Q: The target is an I78 family peptidase inhibitor from the bacterium Pseudomonas typographi, and the binder is a nanobody, a single antibody domain. The sequence shown may be one domain of the target:
Target: MDNQHVVQALQHLLGTTYDKTTKSTVTELTGRTRVVGPNDITTREFDLQRVHVRVGAQGRIEAITFG
Starting nanobody: QVQLVESGGGSVQAGGSLRLSCAASGTTLSDYIFGWFRQAPGKEREGVAALVPRYGSTYYADSVKGRFTVSLDNAKNTVYLQMNSLKPEDTALYYCAAIKYSPDFILSVGSIDYWGQGTQVTVSA

The two are predicted to dock like this:
Amino acid sequence: MDNQHVVQALQHLLGTTYDKTTKSTVTELTGRTRVVGPNDITTREFDLQRVHVRVGAQGRIEAITFG
Amino acid sequence: QVQLVESGGGSVQAGGSLRLSCAASGTTLSDYIFGWFRQAPGKEREGVAALVPRYGSTYYADSVKGRFTVSLDNAKNTVYLQMNSLKPEDTALYYCAAIKYSPDFILSVGSIDYWGQGTQVTVSA
Repeated sequence: MDNQHVVQALQHLLGTTYDKTTKSTVTELTGRTRVVGPNDITTREFDLQRVHVRVGAQGRIEAITFG
Repeated sequence: QVQLVESGGGSVQAGGSLRLSCAASGTTLSDYIFGWFRQAPGKEREGVAALVPRYGSTYYADSVKGRFTVSLDNAKNTVYLQMNSLKPEDTALYYCAAIKYSPDFILSVGSIDYWGQGTQVTVSA
């Protein structure tokens, strides 16, 4: 599944609350195993397979990005 | 089996400094990536810093960059977290954590292979 299809598969998560199940949901929907959440520390390396779940101040998912 | 024991926690006034220690046993440091996490009451446990002993690389959460420094003493098999310019918001239970080395690591609560028991840091205004 390429990144355009990953965004499409995850569109319904935008605006919802990020919680402990969000990473597993992303993996189930996309097959991507490298998912970065708001409380994680990760390398600064560029990896297009790595899915970033961007979360706003109210805890809602605002964007899905890659890198 | 890897064991991690934290020490060095305590109470300080805002602007103060503390150094936390994480003594590792049962492994060679270069086989792992070490991290510090913290958990304030009512909040989720969050990553603070990471150190890759194999290369000496360090990584920090934005909230602590420039104030906290993670370092290593190979002779003592110990990882340190130097915390300077402490703020009341840094008050939390601090945990040492380890995962097996990977060049593309993601240090997250769900991926940790070994946890320490935690050491309390309290910063008063």
How does this starting design sit, and where do the verdicts come from?

A: Everything here is computed, not measured: a model predicts each interface and scores the change in binding, so whether any design really binds is unknown. Numbering simply runs along each chain, not by an antibody scheme.

In the starting pose, CDR3 does most of the work. Binder F105 rests on target T42 and T43, I106 reaches R34, V36, D40 and R50, and L107 covers I41 while its backbone hydrogen-bonds with that residue's backbone. S108 hydrogen-bonds to K23. D104 contacts R34 but also lies near E45, another acid. Outside CDR3, Y59 of CDR2 touches T43, framework residues E46 and G47 meet N39, and framework K65 sits near R44, like charge by like charge.

Q: Round one makes four mutations: V52S in CDR2 and F105D/I106T/L107V in CDR3. Is this a favourable change for binding the target?

A: No, the prediction is unfavourable, and the starting design remains the parent. V52 had no steady contact, but the other three sit at the heart of the interface, and the model no longer finds a placement it trusts. One likely factor is F105D, which swaps a large aromatic ring on T42 and T43 for a small charged group. The four changes can't be separated.

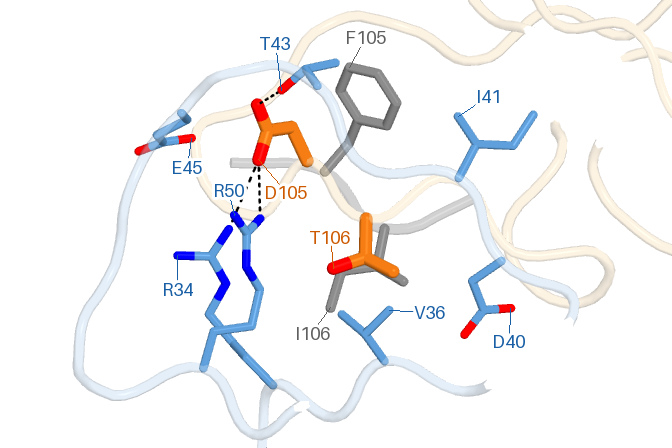
Close-up of I106T and F105D, old side chains gray and new ones orange, with target residues including R34, D40, I41 and T43 in blue. Only one of the repeated predictions is pictured each time, with dashes for its possible hydrogen bonds; the text goes by what most predictions agree on, which may be fewer bonds.

Q: Next comes Y59R/P103V/F105D/L107Q, one mutation in CDR2 and three in CDR3. Should it be prioritized when choosing which binders to make?

A: No, deprioritize it; predicted binding falls, and the parent is unchanged. Y59, F105 and L107 all lose their established contacts as the pose dissolves, along with P103's light touch on T43 and E45. L107Q probably suits its spot poorly, since it puts a polar side chain where a greasy one covered I41. F105D is here again, so the blame stays shared.

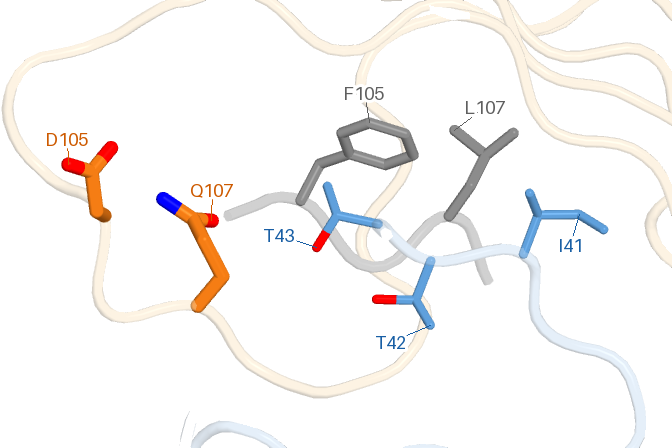
Close-up of F105D and L107Q, laid onto the earlier design's pose, with target residues I41, T42 and T43.

Q: Round three is P103K/D104Q, two neighbours in CDR3. Does it push the affinity of the binder up or down?

A: Up, and by a large margin in the prediction, so both mutations carry forward into a new parent. D104 had its acid close to target E45. Q104 has no charge, hydrogen-bonds to R34 and rests against E45. Relief from that repulsion is a plausible reason. K103 makes only a light contact with T43, and its share is unknown. Elsewhere, the backbone of T58 in CDR2 gains a hydrogen bond to R44, while F105 lets go of T42.

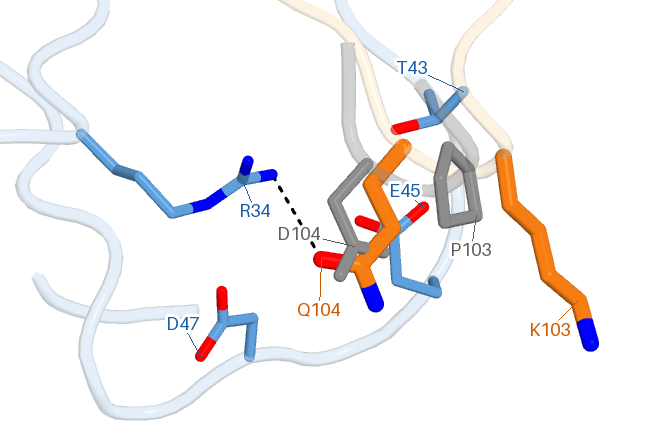
Close-up of D104Q and P103K, with target residues R34, T43, E45 and D47.

Q: Now Q104L/I106L, both in CDR3. How does this variant compare with the parent in its affinity for the target?

A: It is predicted to fall far short, so the parent stays. Q104 was hydrogen-bonded to R34 and resting on E45, and I106 was packed on R34, V36 and D40; neither replacement has a dependable contact. Leucine at 104 can't hydrogen-bond through its side chain, which probably counts against it between two charged target residues. I106L is a subtler change, and its effect can't be read separately.

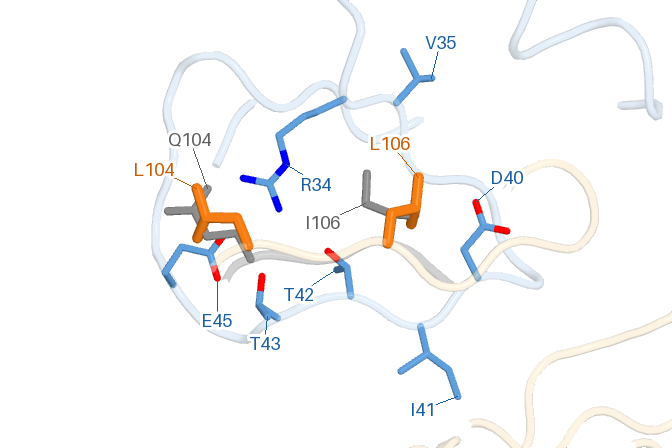
Close-up of I106L and Q104L, with target residues including R34, D40, T42 and E45.

Q: Round five is S57T in CDR2 with I99L/I106T/G110E in CDR3. Is it favourable?

A: Yes, favourable in the prediction, and all four mutations join the parent. The clearest new contact is at 110: glycine had none, while E110 forms a salt bridge with K23, although it also sits near the acid D40. T106 gives up R34 and V36, keeps D40 and hydrogen-bonds to T42. S108 loses its hydrogen bond to K23. Opposite charges meeting at K23 may explain much of the gain, but the set was never split. Positions 57 and 99 touch nothing steadily before or after.

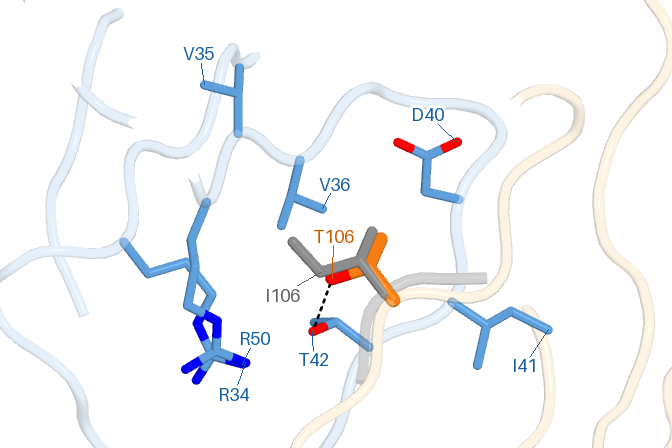
Close-up of I106T, with target residues including R34, V36, D40 and T42.

Q: The following round is Y59N in CDR2 with F105Y in CDR3. Should it be prioritized?

A: No, deprioritize it; predicted binding falls sharply, and the parent holds. The contacts are mixed. Y59 was packed on I41, T43 and R44; N59 instead hydrogen-bonds to T42 and rests on T42 and R44. Y105 stays on T43 and adds E45, but its backbone no longer bonds to T42. L107 loses its packing on I41, even as F37 and A50 move onto that residue. Losing an aromatic ring at 59 may hurt, though the contacts don't fully account for so large a drop.

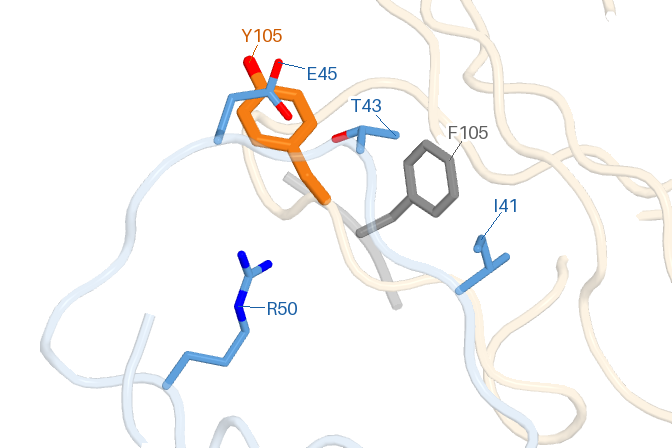
Close-up of F105Y, with target residues I41, T43, E45 and R50.

Q: Then T106Y/L107V, side by side in CDR3. Up or down?

A: Down, and far down by the model's estimate, with no change of parent. T106 had been touching D40 and T42, and L107 had been covering I41; neither contact survives in a pose the model can stand behind. Tyrosine is much bulkier than threonine and may not fit there, while valine offers I41 less surface than leucine. Which one matters more is open.

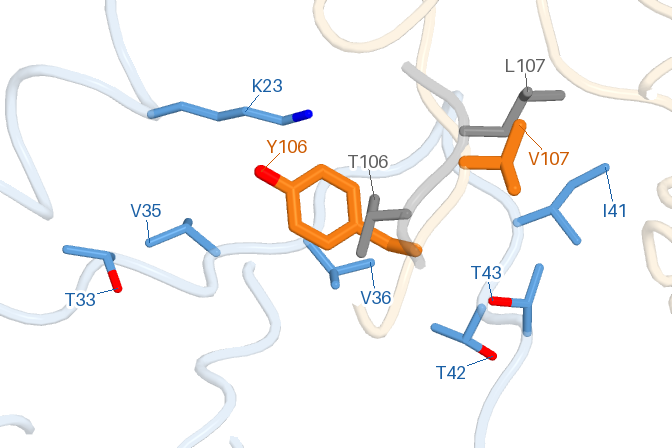
Close-up of T106Y and L107V, with target residues including K23, V36, I41 and T42.

Q: Another neighbouring pair: L107F/S108Y in CDR3. How does it compare with the parent?

A: It falls far short in the prediction, and the parent is kept. L107 had both its packing on I41 and its backbone bond there, and S108 sat against D40. With both residues enlarged, the interface can't be placed with confidence. The jump from small serine to tyrosine is the more drastic change in size, so crowding is a reasonable guess, but the pair doesn't show which residue is at fault.

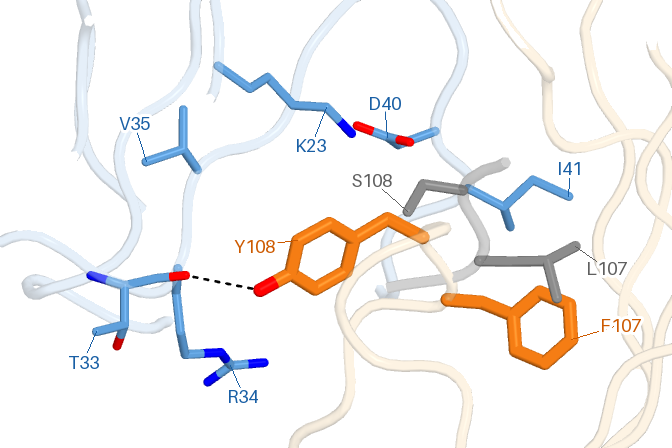
Close-up of L107F and S108Y, with target residues including K23, R34, D40 and I41.

Q: What about F105E/S108R, again in CDR3: favourable or not?

A: Unfavourable, strongly so in the prediction, and the parent stands. F105 had its ring on T43 and backbone hydrogen bonds to T42 and T43; S108 lay against D40. None of this can be relied on afterwards. Glutamate gives up the aromatic surface and brings a negative charge to a stretch that already has E45, a likely poor match. Arginine at 108 could in principle attract D40, but no such contact is seen.

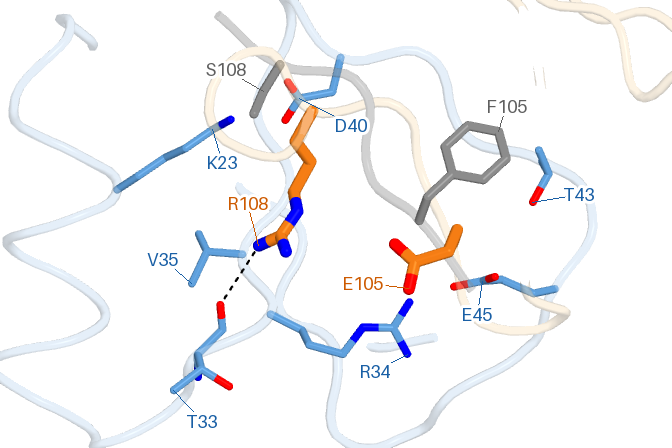
Close-up of F105E and S108R, with target residues including K23, D40, T43 and E45.

Q: Round ten moves to CDR2 with A50D/Y59W. Is it one to prioritize?

A: No; predicted binding drops steeply, so deprioritize it and keep the parent. A50 only brushes I41, whereas Y59 packs on I41, T43 and R44. Afterwards neither position has a contact the model trusts. Tryptophan keeps an aromatic ring, so the more obvious mismatch is a charged aspartate beside greasy I41. That remains an inference, since the two mutations arrive together.

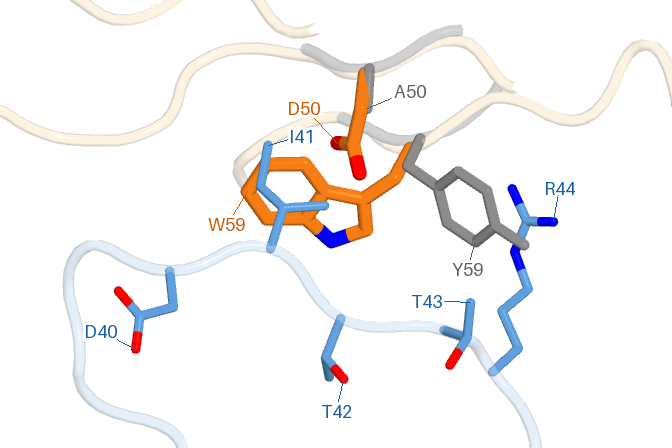
Close-up of Y59W and A50D, laid onto the earlier design's pose, with target residues including I41, T43 and R44.

Q: Now L107Q/E110L, both in CDR3. Does predicted affinity go up or down?

A: Down, by a wide margin, and the parent is retained. Each mutation reverses the local chemistry: L107 had greasy contact with I41, and E110 had a salt bridge with K23. Glutamine is polar where the target is greasy, and leucine is uncharged where the target offers a positive charge. Both mismatches probably contribute, but the collapse of the pose hides their separate shares.

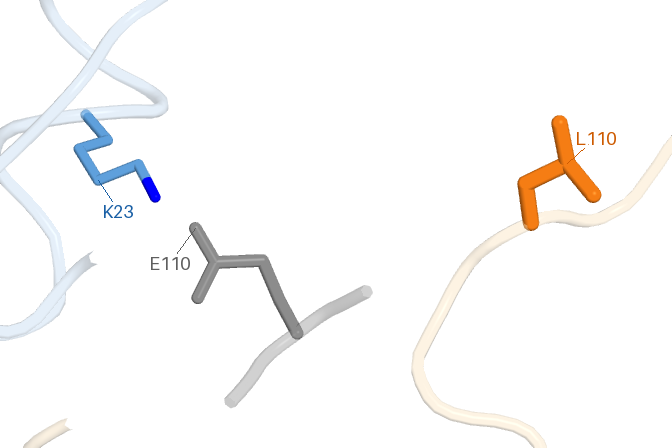
Close-up of E110L, laid onto the earlier design's pose, with target residue K23.

Q: Round twelve is I33V in CDR1 with L107F in CDR3. How does it measure up to the parent?

A: It outperforms the parent in the prediction, so V33 and F107 are carried forward. F107 keeps both the packing on I41 and the backbone hydrogen bond there, and its larger aromatic side chain may cover that residue better. Nearby, Q104 now packs on R34, bonds to it through its backbone and hydrogen-bonds to E45, while F105 loses its backbone bonds to T42 and T43. Position 33 has no steady contact either way, so its part is unclear.

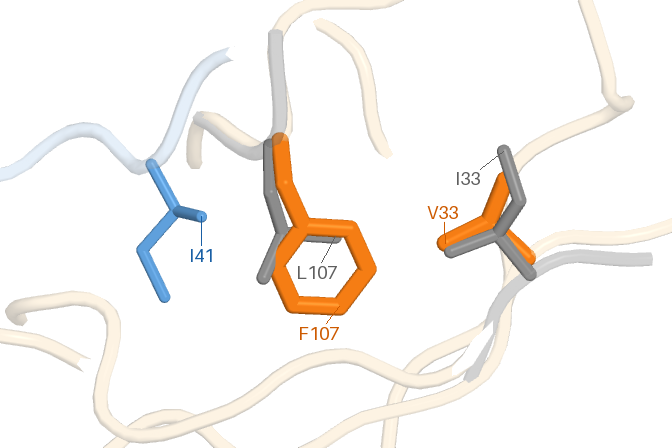
Close-up of L107F and I33V, with target residue I41.

Q: Next, K103Q/T106K in CDR3. Favourable?

A: No, clearly unfavourable as modelled, and the parent stays put. K103 had only a faint contact with T43, and T106 rested on D40. Both are lost from any confident pose. Lysine at 106 might be drawn to D40, but it also brings positive charge towards R34, which the original I106 touched, so repulsion is one possible cause. The loss of lysine at 103 can't be ruled out either.

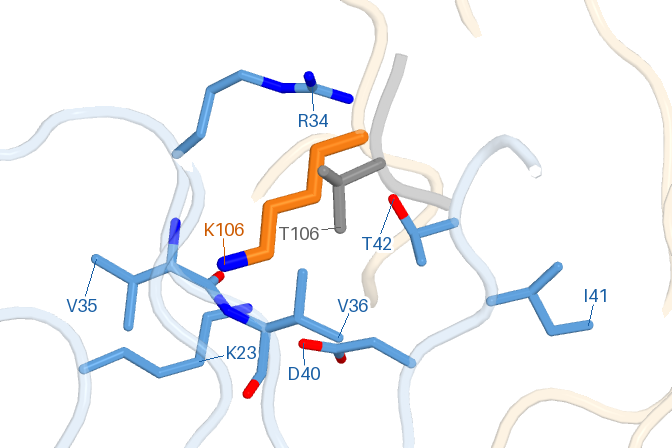
Close-up of T106K, laid onto the earlier design's pose, with target residues including K23, R34, D40 and T42.

Q: Four at once: T57S in CDR2 and L99V/Q104D/F107V in CDR3. Should this variant be prioritized?

A: No, deprioritize it; predicted binding falls far below the parent, which is unchanged. Positions 57 and 99 had no steady contact to lose. Q104 had R34 and E45, and F107 had I41, and the model can't place either replacement reliably. Q104D restores an acid near E45, where like charges would repel, and valine is much smaller than phenylalanine. Either could matter, and the round doesn't separate them.

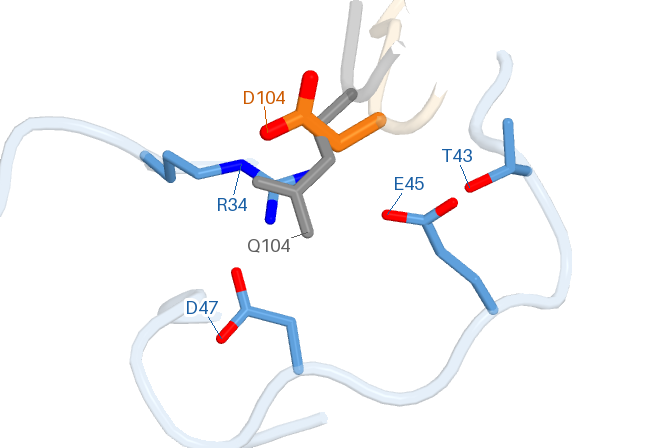
Close-up of Q104D, with target residues R34, T43, E45 and D47.

Q: Then T58F in CDR2 with T106I/F107M/S108N in CDR3. Up or down?

A: Down, with a large predicted loss, so the parent remains. Yet the interface looks well kept. F58 retains the backbone bond to R44, and M107 retains both contacts with I41. I106 trades D40 for R34 and V36, N108 adds a hydrogen bond to D40, and F105 regains its backbone bonds to T42 and T43. The listed contacts don't explain the fall.

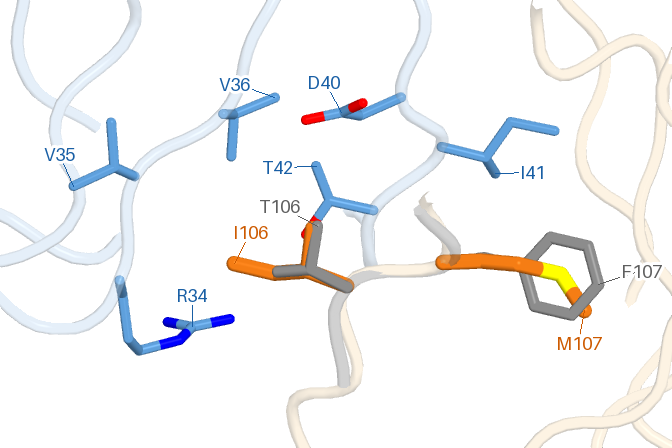
Close-up of T106I and F107M, with target residues including R34, V36, D40 and I41.

Q: What of F105Y/F107I/S108T/E110D, all in CDR3? How does it compare with the parent?

A: It falls well short in the prediction, and the parent is kept. Before, F105 lay on T43, F107 on I41, S108 on D40, and E110 was paired with K23. Although each replacement is fairly similar to what it replaces, no confident interface remains. Aspartate keeps the charge at 110 but is shorter, so it may not reach K23 as well; isoleucine also lacks phenylalanine's ring. The cause can't be pinned to one position.

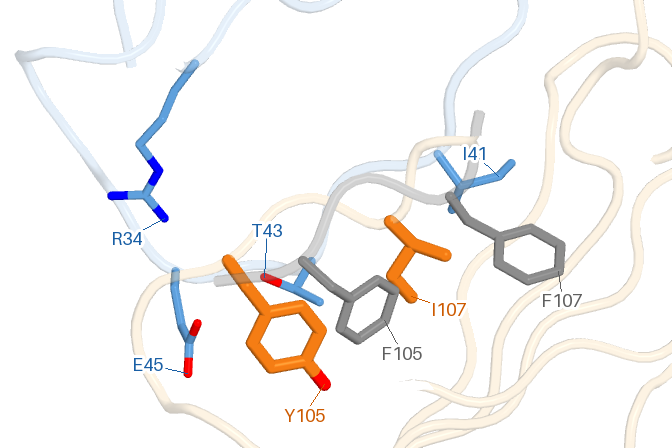
Close-up of F105Y and F107I, with target residues R34, I41, T43 and E45.

Q: Round seventeen is P53A/T57S in CDR2 with K103P/Q104D in CDR3. Is it favourable?

A: No, strongly unfavourable by prediction, and the parent holds. This time the pose survives. P53 and T57 make no steady contact before or after, and position 103 still only grazes T43. D104 keeps its backbone bond to R34 and its packing there, but the hydrogen bond to E45 is gone. An acid facing another acid is the likeliest problem, though three other mutations came with it.

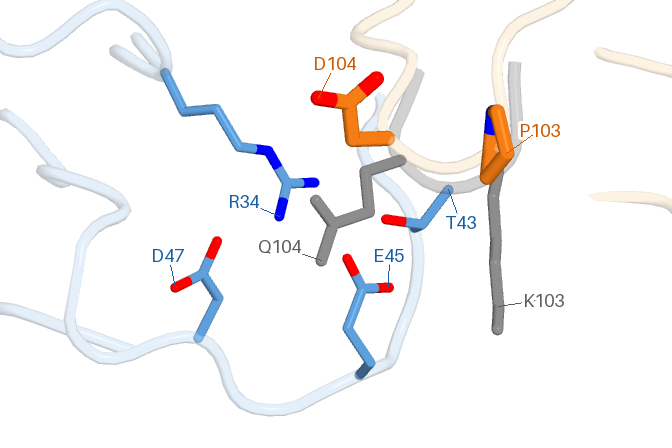
Close-up of Q104D and K103P, with target residues R34, T43, E45 and D47.

Q: And T58G in CDR2 with F107L in CDR3: worth prioritizing?

A: No, deprioritize it; predicted binding falls, and the parent is not replaced. G58 loses the backbone hydrogen bond to R44 and merely grazes it. L107 still packs on I41 and keeps its backbone bond, while F105 regains backbone bonds to T42 and T43. Leucine offers I41 no aromatic ring, which may cost something, but the lost bond at 58 is an equally fair suspect.

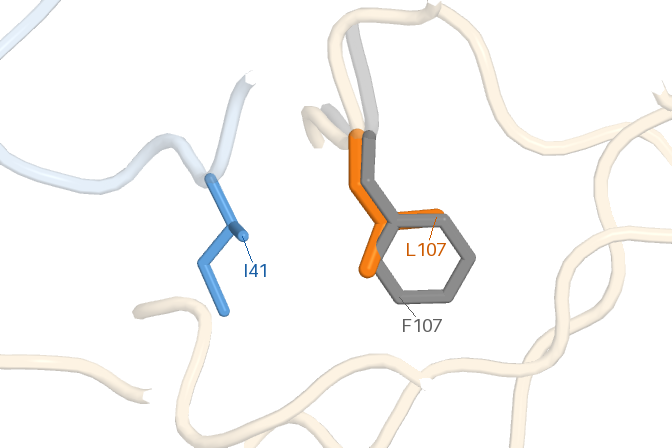
Close-up of F107L, with target residue I41.

Q: Which design finishes as the best, then?

A: The parent from round twelve. Relative to the start it carries I33V, S57T, I99L, P103K, D104Q, I106T, L107F and G110E, and its predicted binding is far better.
Final nanobody: QVQLVESGGGSVQAGGSLRLSCAASGTTLSDYVFGWFRQAPGKEREGVAALVPRYGTTYYADSVKGRFTVSLDNAKNTVYLQMNSLKPEDTALYYCAALKYSKQFTFSVESIDYWGQGTQVTVSA

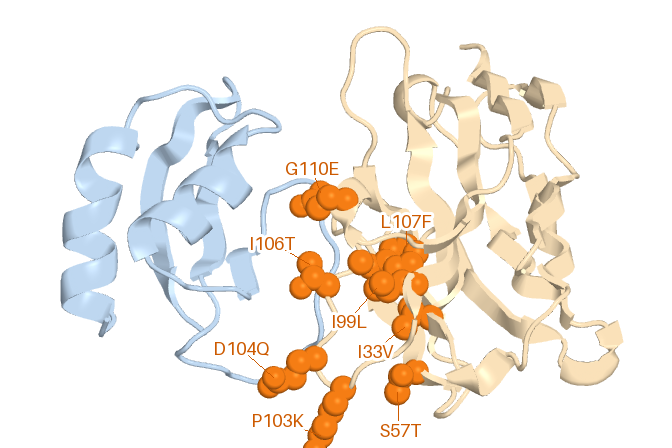
The whole final complex, target pale blue and binder pale orange, with the side chains that differ from the start as orange spheres.

Q: What does this target want from a binder?

A: The predictions favor a CDR3 whose side chains change character along its length. At 104, they favor a polar, uncharged glutamine between R34 and E45; variants with aspartate or leucine there lose. At 105, phenylalanine on T43 is the safe choice, as every set containing aspartate, glutamate or tyrosine does worse. At 107, I41 wants a large greasy side chain: phenylalanine is in the best design and leucine works in earlier parents, while sets with valine, glutamine, isoleucine or methionine all fall.

Near D40, small side chains do best: threonine at 106 and serine at 108. At 110, glutamate pairs with K23, and neither leucine nor the shorter aspartate holds up in its set. In CDR2, keep Y59 on I41, T43 and R44, and T58, whose backbone bonds to R44. Framework E46 and G47 meet N39 but were never varied.

What to avoid is acid near E45, charge or polarity against I41, and bulk beside D40. Most of these lessons come from mutations made together, so they are leanings, not proofs. The gains at 33, 57 and 99 in particular have no contact to explain them and may be passengers.